The starting design was a nanobody, set against the N-terminal SAM-like domain of a bacterial phage integrase. Every structure and every verdict on binding here came from prediction, not measurement.

The target: MQDDVYDKASEEIRTANALVLDEFGRWLEESKLSENTISNHVSNIDFYINEFLLYEELTTPEEGMFKVGGFLGFWFIKKAMWASAASLKSCAASLKKFYTFMADKGRVDKEDLRLMKREIKADMPEWLATLARYDDPDTDLDDVWVY

The starting nanobody: QVQLVESGGGLVQAGDSLRLSCAASGRTIRYYDVGWFRQALGKEREFVAVINPNGGSTYYTDSVKGRFTISRDNAKNTVYLQMNSLKPEDTAVYYCARQRPGLFGRPIEPGDYAYWGQGTQVTVSS

The predicted pose of the binder on its target:
């Protein structure tokens, strides 16, 4: 049955993701970051790889590196009821840390990492502007995402 | 799979103490807030206490403040609730839960939590 196959595949990815998150947390502990900062990074990446990447598709963390723009510029703003400029910036910082960790472990390509970081830097002003339009009660929802 | 298992409940008399444990298996709880909730018969599940990842910040519902102490041992992947000066109104099933990822702020609502334990019964007779 398709639902059983989907559920089993989703659970396999979630199990692998839990191990990746544990490794990521330990990798962060080798730095001089505060414990609160480490916990925020792990929590943000847990949300990304388990809530976002598995929302409608079964996407691994490796495959998900090129979905960062769709997350920060659309899905997070629309779906995360607590979204704010601070939380969006926090998620972006966590994604850069996480994919740096993944590249250090040889799980993603370092050139692709460079391109992802460049996208985040270039697009962050527009993502913050989009969030401000979405939060404004006077904005027509048709005007939030400009093409 | 992550599984939270509460233990340490039982039948005690008013004024007694109990220590509840919440052991996580399969995955670490080190990076997450962990909370205790309770549900008395015929009542809604209510917040009791929460502890942040490093143990430096705790918060309690007013009715247990000064009597209950939440703590954690991250090396054992376990959170504790020390319950002193127990009263009959503390009678409930006690649940531990791990914070839902991606949230900011102190998680005091059931919806702020993912992964719940099965619960342990605490009964306090007068």
């Amino acid at each position: 049955m398709q639902d059983d196959v989907y559920d089993k595949a989703s659970e396999e990815i979630r199990t692998a993701n839990a191990l990746v998150l544990d490794e990521f947390g330990r990798w962060l502990e080798e730095s001089k970051l505060s414990e609160n900062t480490i916990s925020n990074h792990v929590s943000n990446i847990d949300f990304y790889i388990n809530e976002f990447l598995l929302y409608e598709e079964l996407t691994t963390p490796e495959e998900g590196m090129f979905k960062v723009g769709g997350f920060l510029g659309f899905w997070f703003i629309k779906k995360a009821m607590w979204a704010s400029a601070a939380s969006l910036k926090s998620c972006a910082a966590s994604l850069k840390k996480f994919y740096t960790f993944m590249a250090d472990k040889g799980r993603v390509d370092k050139e692709d990492l460079r391109l992802m970081k460049r996208e985040i830097k270039a697009d962050m002003p527009e993502w913050l502007a989009t969030l401000a339009r979405y939060d404004d009660p006077d904005t027509d929802l048709d005007d939030v995402w400009v093409y | 799979q992550v599984q939270l298992v509460e233990s340490g409940g039982g039948l005690v008399q008013a004024g007694d103490s109990l220590r509840l444990s919440c052991a996580a298996s399969g995955r670490t709880i080190r990076y997450y807030d962990v909370g205790w909730f309770r549900q008395a018969l015929g009542k809604e599940r209510e917040f009791v206490a929460v502890i942040n990842p490093n143990g430096g910040s705790t918060y309690y519902t007013d009715s247990v403040k000064g009597r209950f102490t939440i703590s954690r041992d991250n090396a054992k992947n376990t959170v504790y609730l020390q319950m002193n000066s127990l009263k009959p109104e503390d009678t409930a099933v006690y649940y531990c839960a791990r914070q839902r990822p991606g949230l900011f702020g102190r998680p005091i609502e059931p919806g702020d939590y993912a992964y719940w334990g099965q619960g342990t019964q605490v009964t306090v007779s007068s």

The binder lay across a largely helical, acidic surface. In CDR1, its R30 formed a salt bridge with target E29, and its Y31 nestled among target G25, E29, I38, S39 and V42. Binder Y32 and R98 converged on target D46. CDR2 rested on target E35 and S39, while CDR3 reached past target S43 and F47 to W82, in a target loop.

Each mutant was built on the best design so far, which we will call the reference. All mutations were in the binder.

## P53F and F104P

We begin with two loops at once. P53, in CDR2, had rested on target S39, and F104, in CDR3, on target W82 and S87. With P53F and F104P, predicted affinity was lower. No reliable pose emerged, but removing one proline and adding another may have disturbed the loops' shapes.

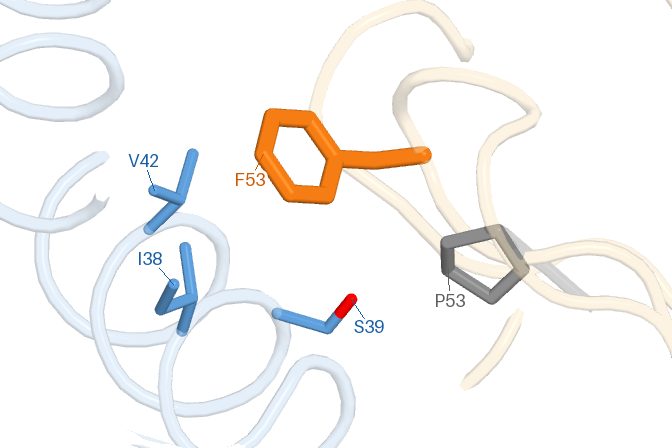
P53F near target I38, S39 and V42, with the old side chain gray, the new one orange and target residues blue. Each close-up shows one of several predicted models, with close polar atoms joined by dashes; the text goes by what most predictions agree on, which may be fewer bonds.

## R27E and R98F

Next, R27E replaced a CDR1 arginine lying against target A18, and R98F a CDR3 arginine paired with target D46. Predicted affinity fell. The pose was uncertain, though losing a salt bridge and making the binder more negative would plausibly suit this acidic surface poorly.

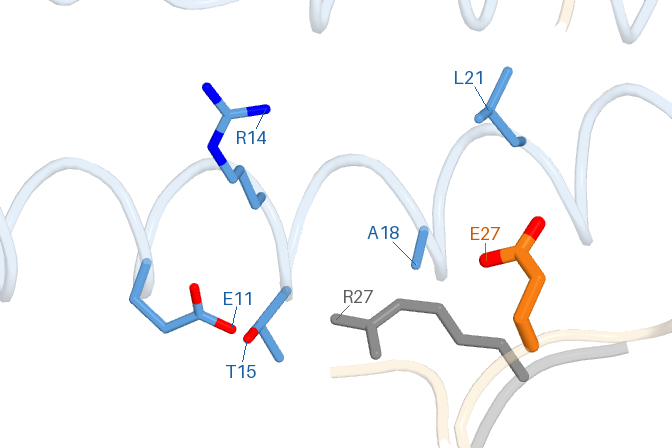
R27E, overlaid on the reference pose, near target E11, R14 and A18.

## P53E and F104W

P53E and F104W revisited the proline on target S39 and the phenylalanine on target W82 and S87. Predicted affinity was about the same, and neither was kept. Binder E53 still met target S39, the larger W104 also reached target A86 and S90, and binder G102 gained a hydrogen bond to the backbone of target S43. So extra contact brought no clear benefit.

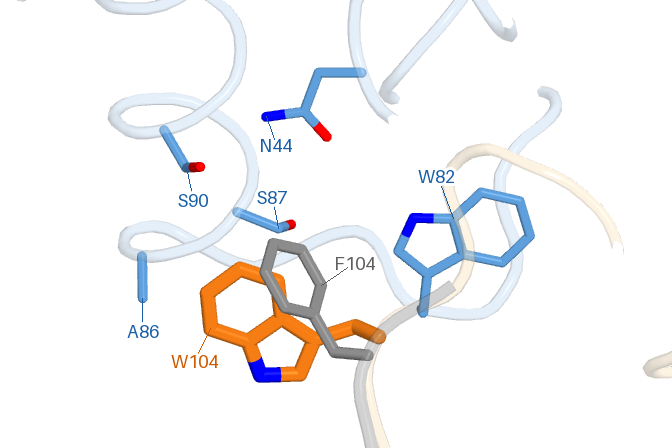
F104W beside target W82, A86, S87 and S90.

## Y31K and G102N

Besides filling its niche, Y31 had hydrogen-bonded to target E29 and the backbone of target G25. G102, in CDR3, had bonded through its own backbone to target S43. Together, Y31K and G102N lowered predicted affinity. Without a trustworthy pose, we can only infer that flexible lysine replaced the ring poorly, or that the loop needed glycine.

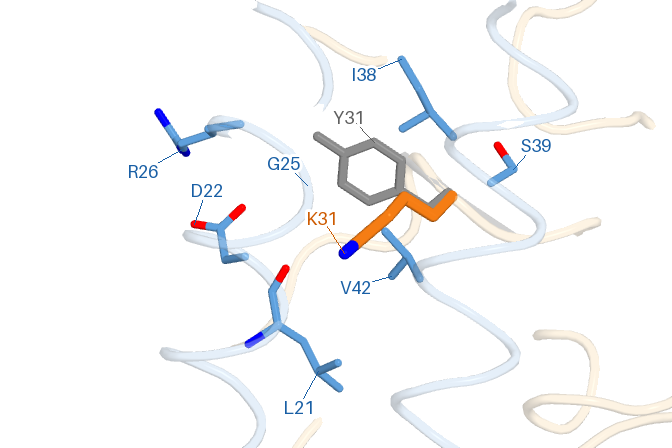
Y31K on the reference pose, among target G25, I38 and V42.

## Y31R and N54L

Y31R put arginine in the same niche, while N54L changed the CDR2 residue lying on target E35. Again predicted affinity was lower, and the binder could not be placed with confidence. Positive charge may not have made up for lost aromatic packing, though the leucine could also have contributed.

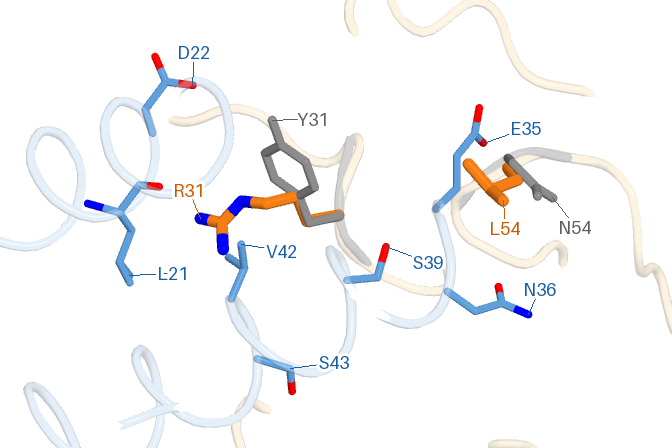
Y31R and N54L on the reference pose, near target D22, E35 and S39.

## F104P and A114D

F104P removed the ring touching target W82 and S87, and A114D changed a CDR3 residue with no lasting target contact. This mutant had lower predicted affinity and no dependable pose. Proline may have constrained the loop badly, or the acidic target may have repelled the aspartate.

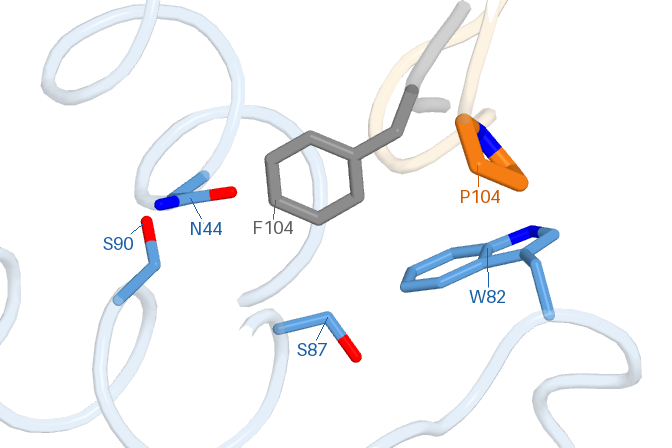
F104P on the reference pose, near target W82 and S87.

## Y31F and Y32W

Y31F removed the hydroxyl from the tyrosine bonded to target G25 and E29. Y32W enlarged its neighbour, which had touched target S43 and hydrogen-bonded to target D46. Predicted affinity dropped. The pose was unresolved, but both positions stayed aromatic, so lost hydrogen bonds or excess bulk at 32 were reasonable suspects.

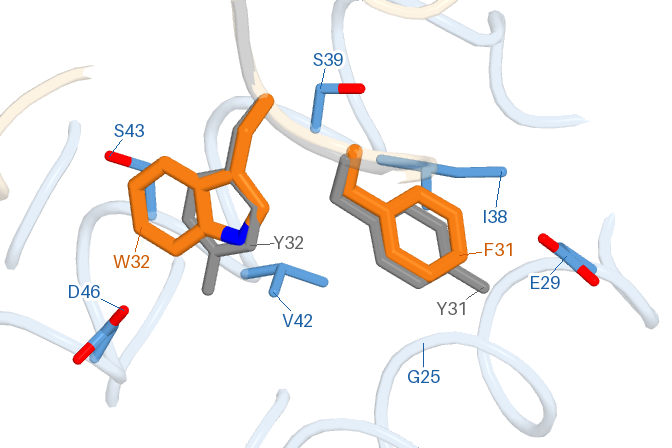
Y31F and Y32W on the reference pose, near target E29, S43 and D46.

## Y31F and G102E

Y31F appeared again beside target E29, now with G102E at the glycine bonded to target S43. The result was lower predicted affinity, with no convincing pose. Glutamate brought bulk and negative charge toward an acidic surface, a possible cost that could not be separated from the missing hydroxyl.

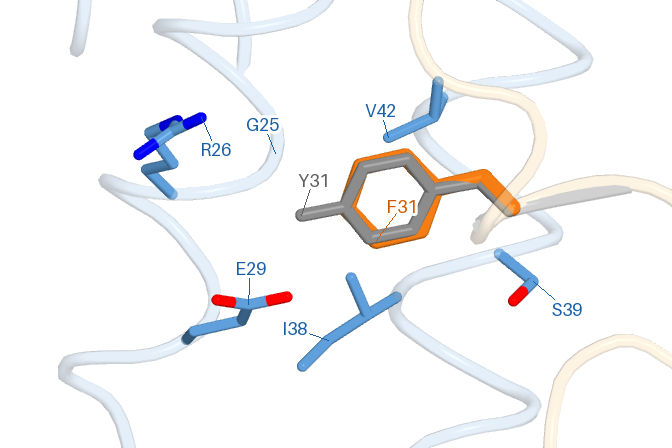
Y31F on the reference pose, among target G25, E29 and I38.

## Y31E and G102F

Y31E placed an acid where tyrosine had met target E29, and G102F put a ring on the glycine by target S43. Predicted affinity came out lower. No firm pose was available, but charge repulsion at 31 and crowding at 102 were both plausible.

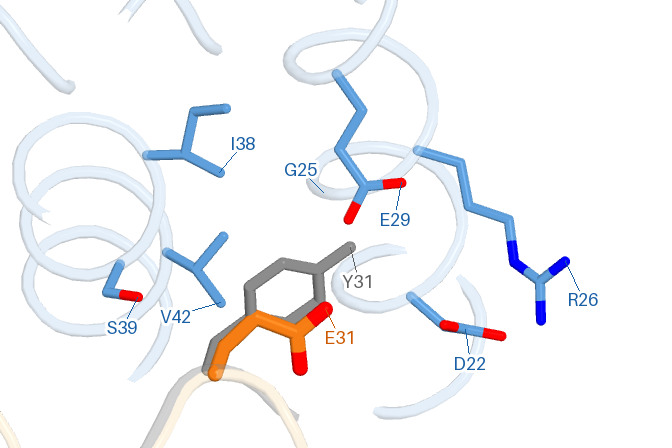
Y31E on the reference pose, near target D22, R26 and E29.

## R27F and Y31W

R27F replaced the arginine on target A18, and Y31W the tyrosine between target G25 and V42. Predicted affinity was higher, and this mutant became the reference.

Binder F27 only grazed target A18. W31 kept much of the old packing, added target R26 and hydrogen-bonded to target D22. Binder T28 also gained a bond to D22, and binder Q1 one to target E11. Tryptophan's broad ring and hydrogen-bond donor probably suited this niche, although neither mutation was tested alone.

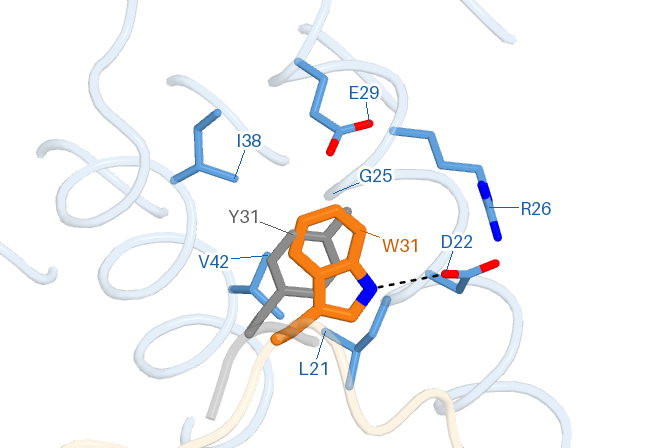
Y31W among target D22, G25, R26, E29, I38 and V42.

## R30Y and G102F

In the new reference, R30 formed salt bridges with target E29 and E35, and the G102 backbone bonded to target S43 and W82. R30Y with G102F lowered predicted affinity. The pose was unreliable, but tyrosine could not supply those salt bridges, and bulk at 102 was again suspect.

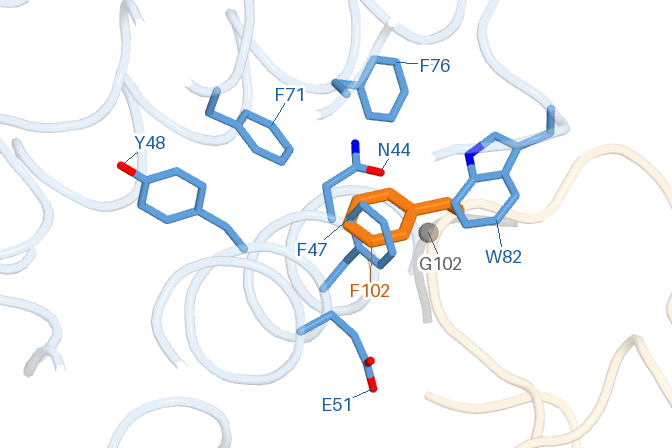
G102F on the reference pose, near target N44, F47 and W82.

## P101A and L103Y

Within CDR3, P101 had lain against target D46 and F47, and L103 against target W82. With P101A and L103Y, predicted affinity rose, and both were carried forward. Alanine kept the same partners, while tyrosine only brushed target S43 and W82. These contacts did not explain the gain; perhaps the loop settled more easily without proline.

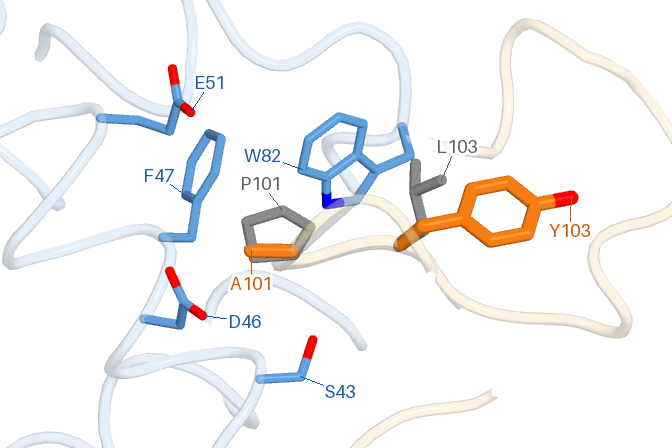
P101A and L103Y beside target S43, D46, F47 and W82.

## W31S and N54G

W31S shrank the tryptophan that spanned target D22, R26, I38 and V42, and N54G removed the side chain on target E35. Predicted affinity was far lower. No credible pose remained, and emptying the niche at 31 seemed the likeliest cause, though glycine may also have loosened CDR2.

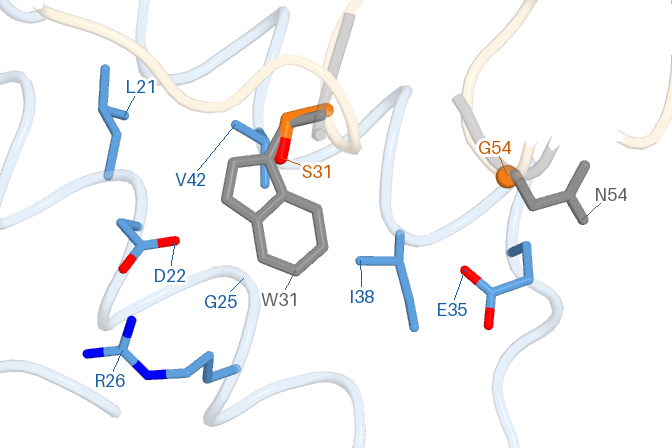
W31S and N54G on the reference pose, near target D22, E35 and I38.

## F104K and P107L

By now F104 rested only on target S87, and P107, also in CDR3, had no steady partner. F104K with P107L gave higher predicted affinity and became the reference.

The lysine lightly touched target N36, S39 and N40, the leucine made no consistent contact, and binder Y32 lost its packing against target D46 while keeping the hydrogen bond. Little here accounted for the gain. Added positive charge or a changed loop shape might have helped.

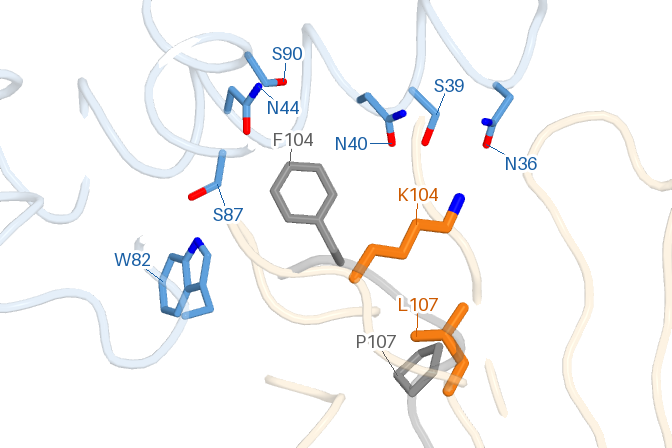
F104K and P107L, with target N36, S39, N40, W82 and S87.

## Y32H and P53Y

Y32H shortened the residue bonded to target D46, while P53Y enlarged one that just skimmed target S39. Predicted affinity fell sharply. The binder's placement was uncertain, but histidine may have been too short to replace the tyrosine's hydrogen bond.

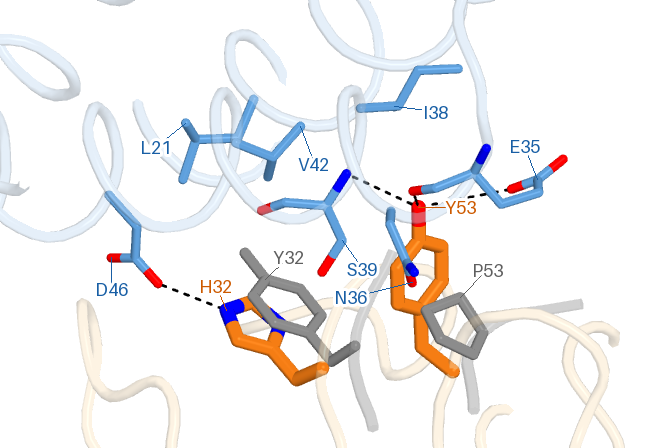
P53Y and Y32H near target E35, S39, V42 and D46.

## Y32H and A114H

Here Y32H, again at the contact with target D46, came with A114H, at a position still without a regular partner. Predicted affinity was much lower. Binder H32 scarcely reached target D46, H114 grazed target E51, and Q1 gained a backbone hydrogen bond to target T15. The missing bond to D46 offered the simplest explanation.

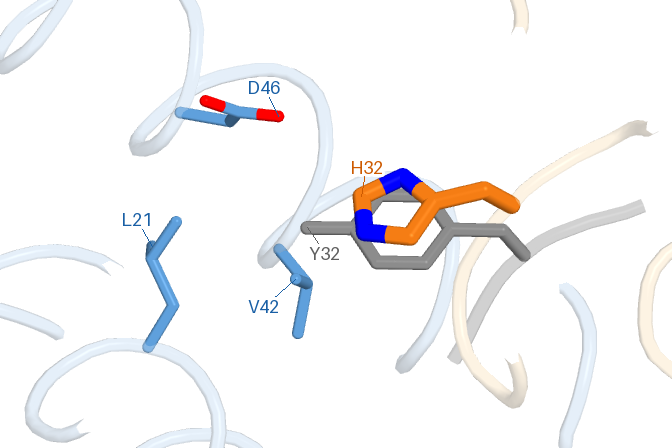
Y32H beside target L21, V42 and D46.

## P53Y and A114H

P53Y and A114H combined changes to the proline near target S39 and the unengaged alanine. Predicted affinity was far lower here too. Binder Y53 lay against target E35, N36 and S39, bonding to the N36 backbone, and H114 brushed target E51. But binder W31 lost target R26, and binder N54 lost target E35, so the new ring may have displaced useful contacts.

Notice that no one mutation was shared by all three of these pairings, so Y32H alone could not explain them.

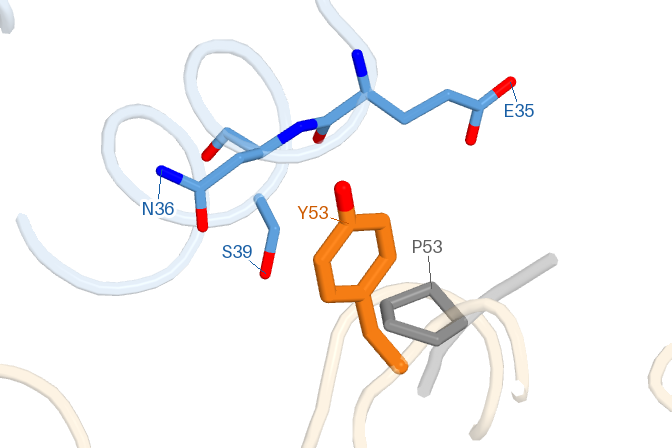
P53Y beside target E35, N36 and S39.

## N54Y and Y103F

N54Y enlarged the residue on target E35, and Y103F removed the hydroxyl from a ring now resting on target W82. Predicted affinity was essentially unchanged, and the reference stayed. Both contacts survived, and binder Y54 added a hydrogen bond to target E29. Binder Y32, R100 and K104 gained contacts with target D46, W82 and N44, respectively, while W31 lost a backbone bond to target S39. Gains and losses may have cancelled.

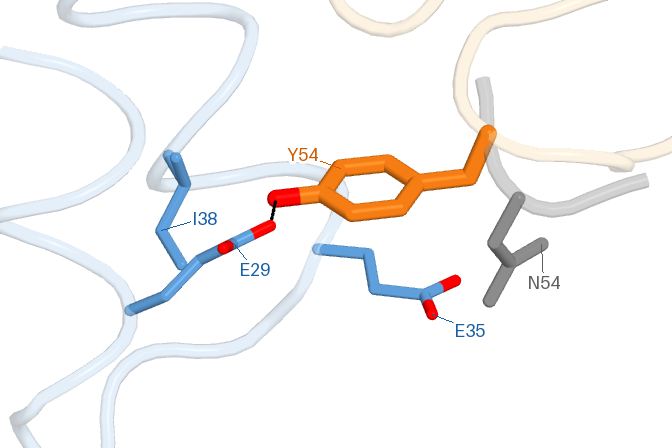
N54Y beside target E29, E35 and I38.

## What this target wanted

The best design carried R27F, Y31W, P101A, L103Y, F104K and P107L. Its predicted affinity was far higher than the start's, and its interface was modelled with moderate confidence.

Its sequence: QVQLVESGGGLVQAGDSLRLSCAASGFTIRWYDVGWFRQALGKEREFVAVINPNGGSTYYTDSVKGRFTISRDNAKNTVYLQMNSLKPEDTAVYYCARQRAGYKGRLIEPGDYAYWGQGTQVTVSS

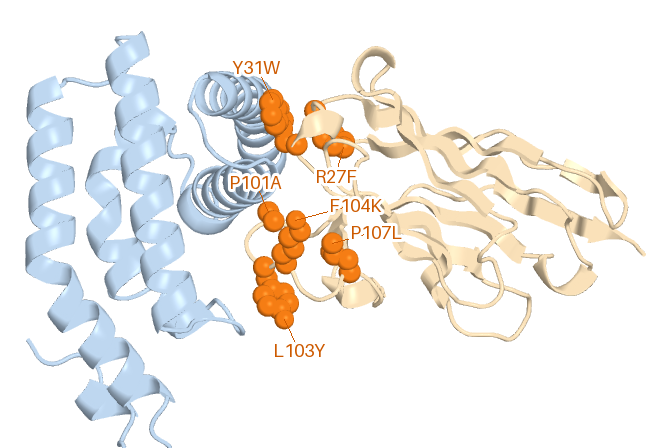
The final complex, with the target pale blue, the binder pale orange and the mutated side chains as orange spheres.

Because mutations came in pairs, the lessons for single positions remain inferences. The predictions favored a large, hydrogen-bonding aromatic at binder position 31, with tryptophan reaching target D22 and lying against target G25, R26, E29, I38 and V42. They favored keeping partners for the target's acids: binder R30 for E29, T28 for D22, and Y32 and R98 for D46. In CDR3, they favored alanine at 101, glycine at 102 against target S43, and an aromatic at 103 on target W82. Position 104 needed no ring, and did well as lysine alongside leucine at 107.

The changes to avoid, on these predictions, were small or charged residues at 31, replacing binder R30, Y32 or R98, adding a side chain at 102, proline at 104, aromatics at 53, and aspartate or histidine at 114.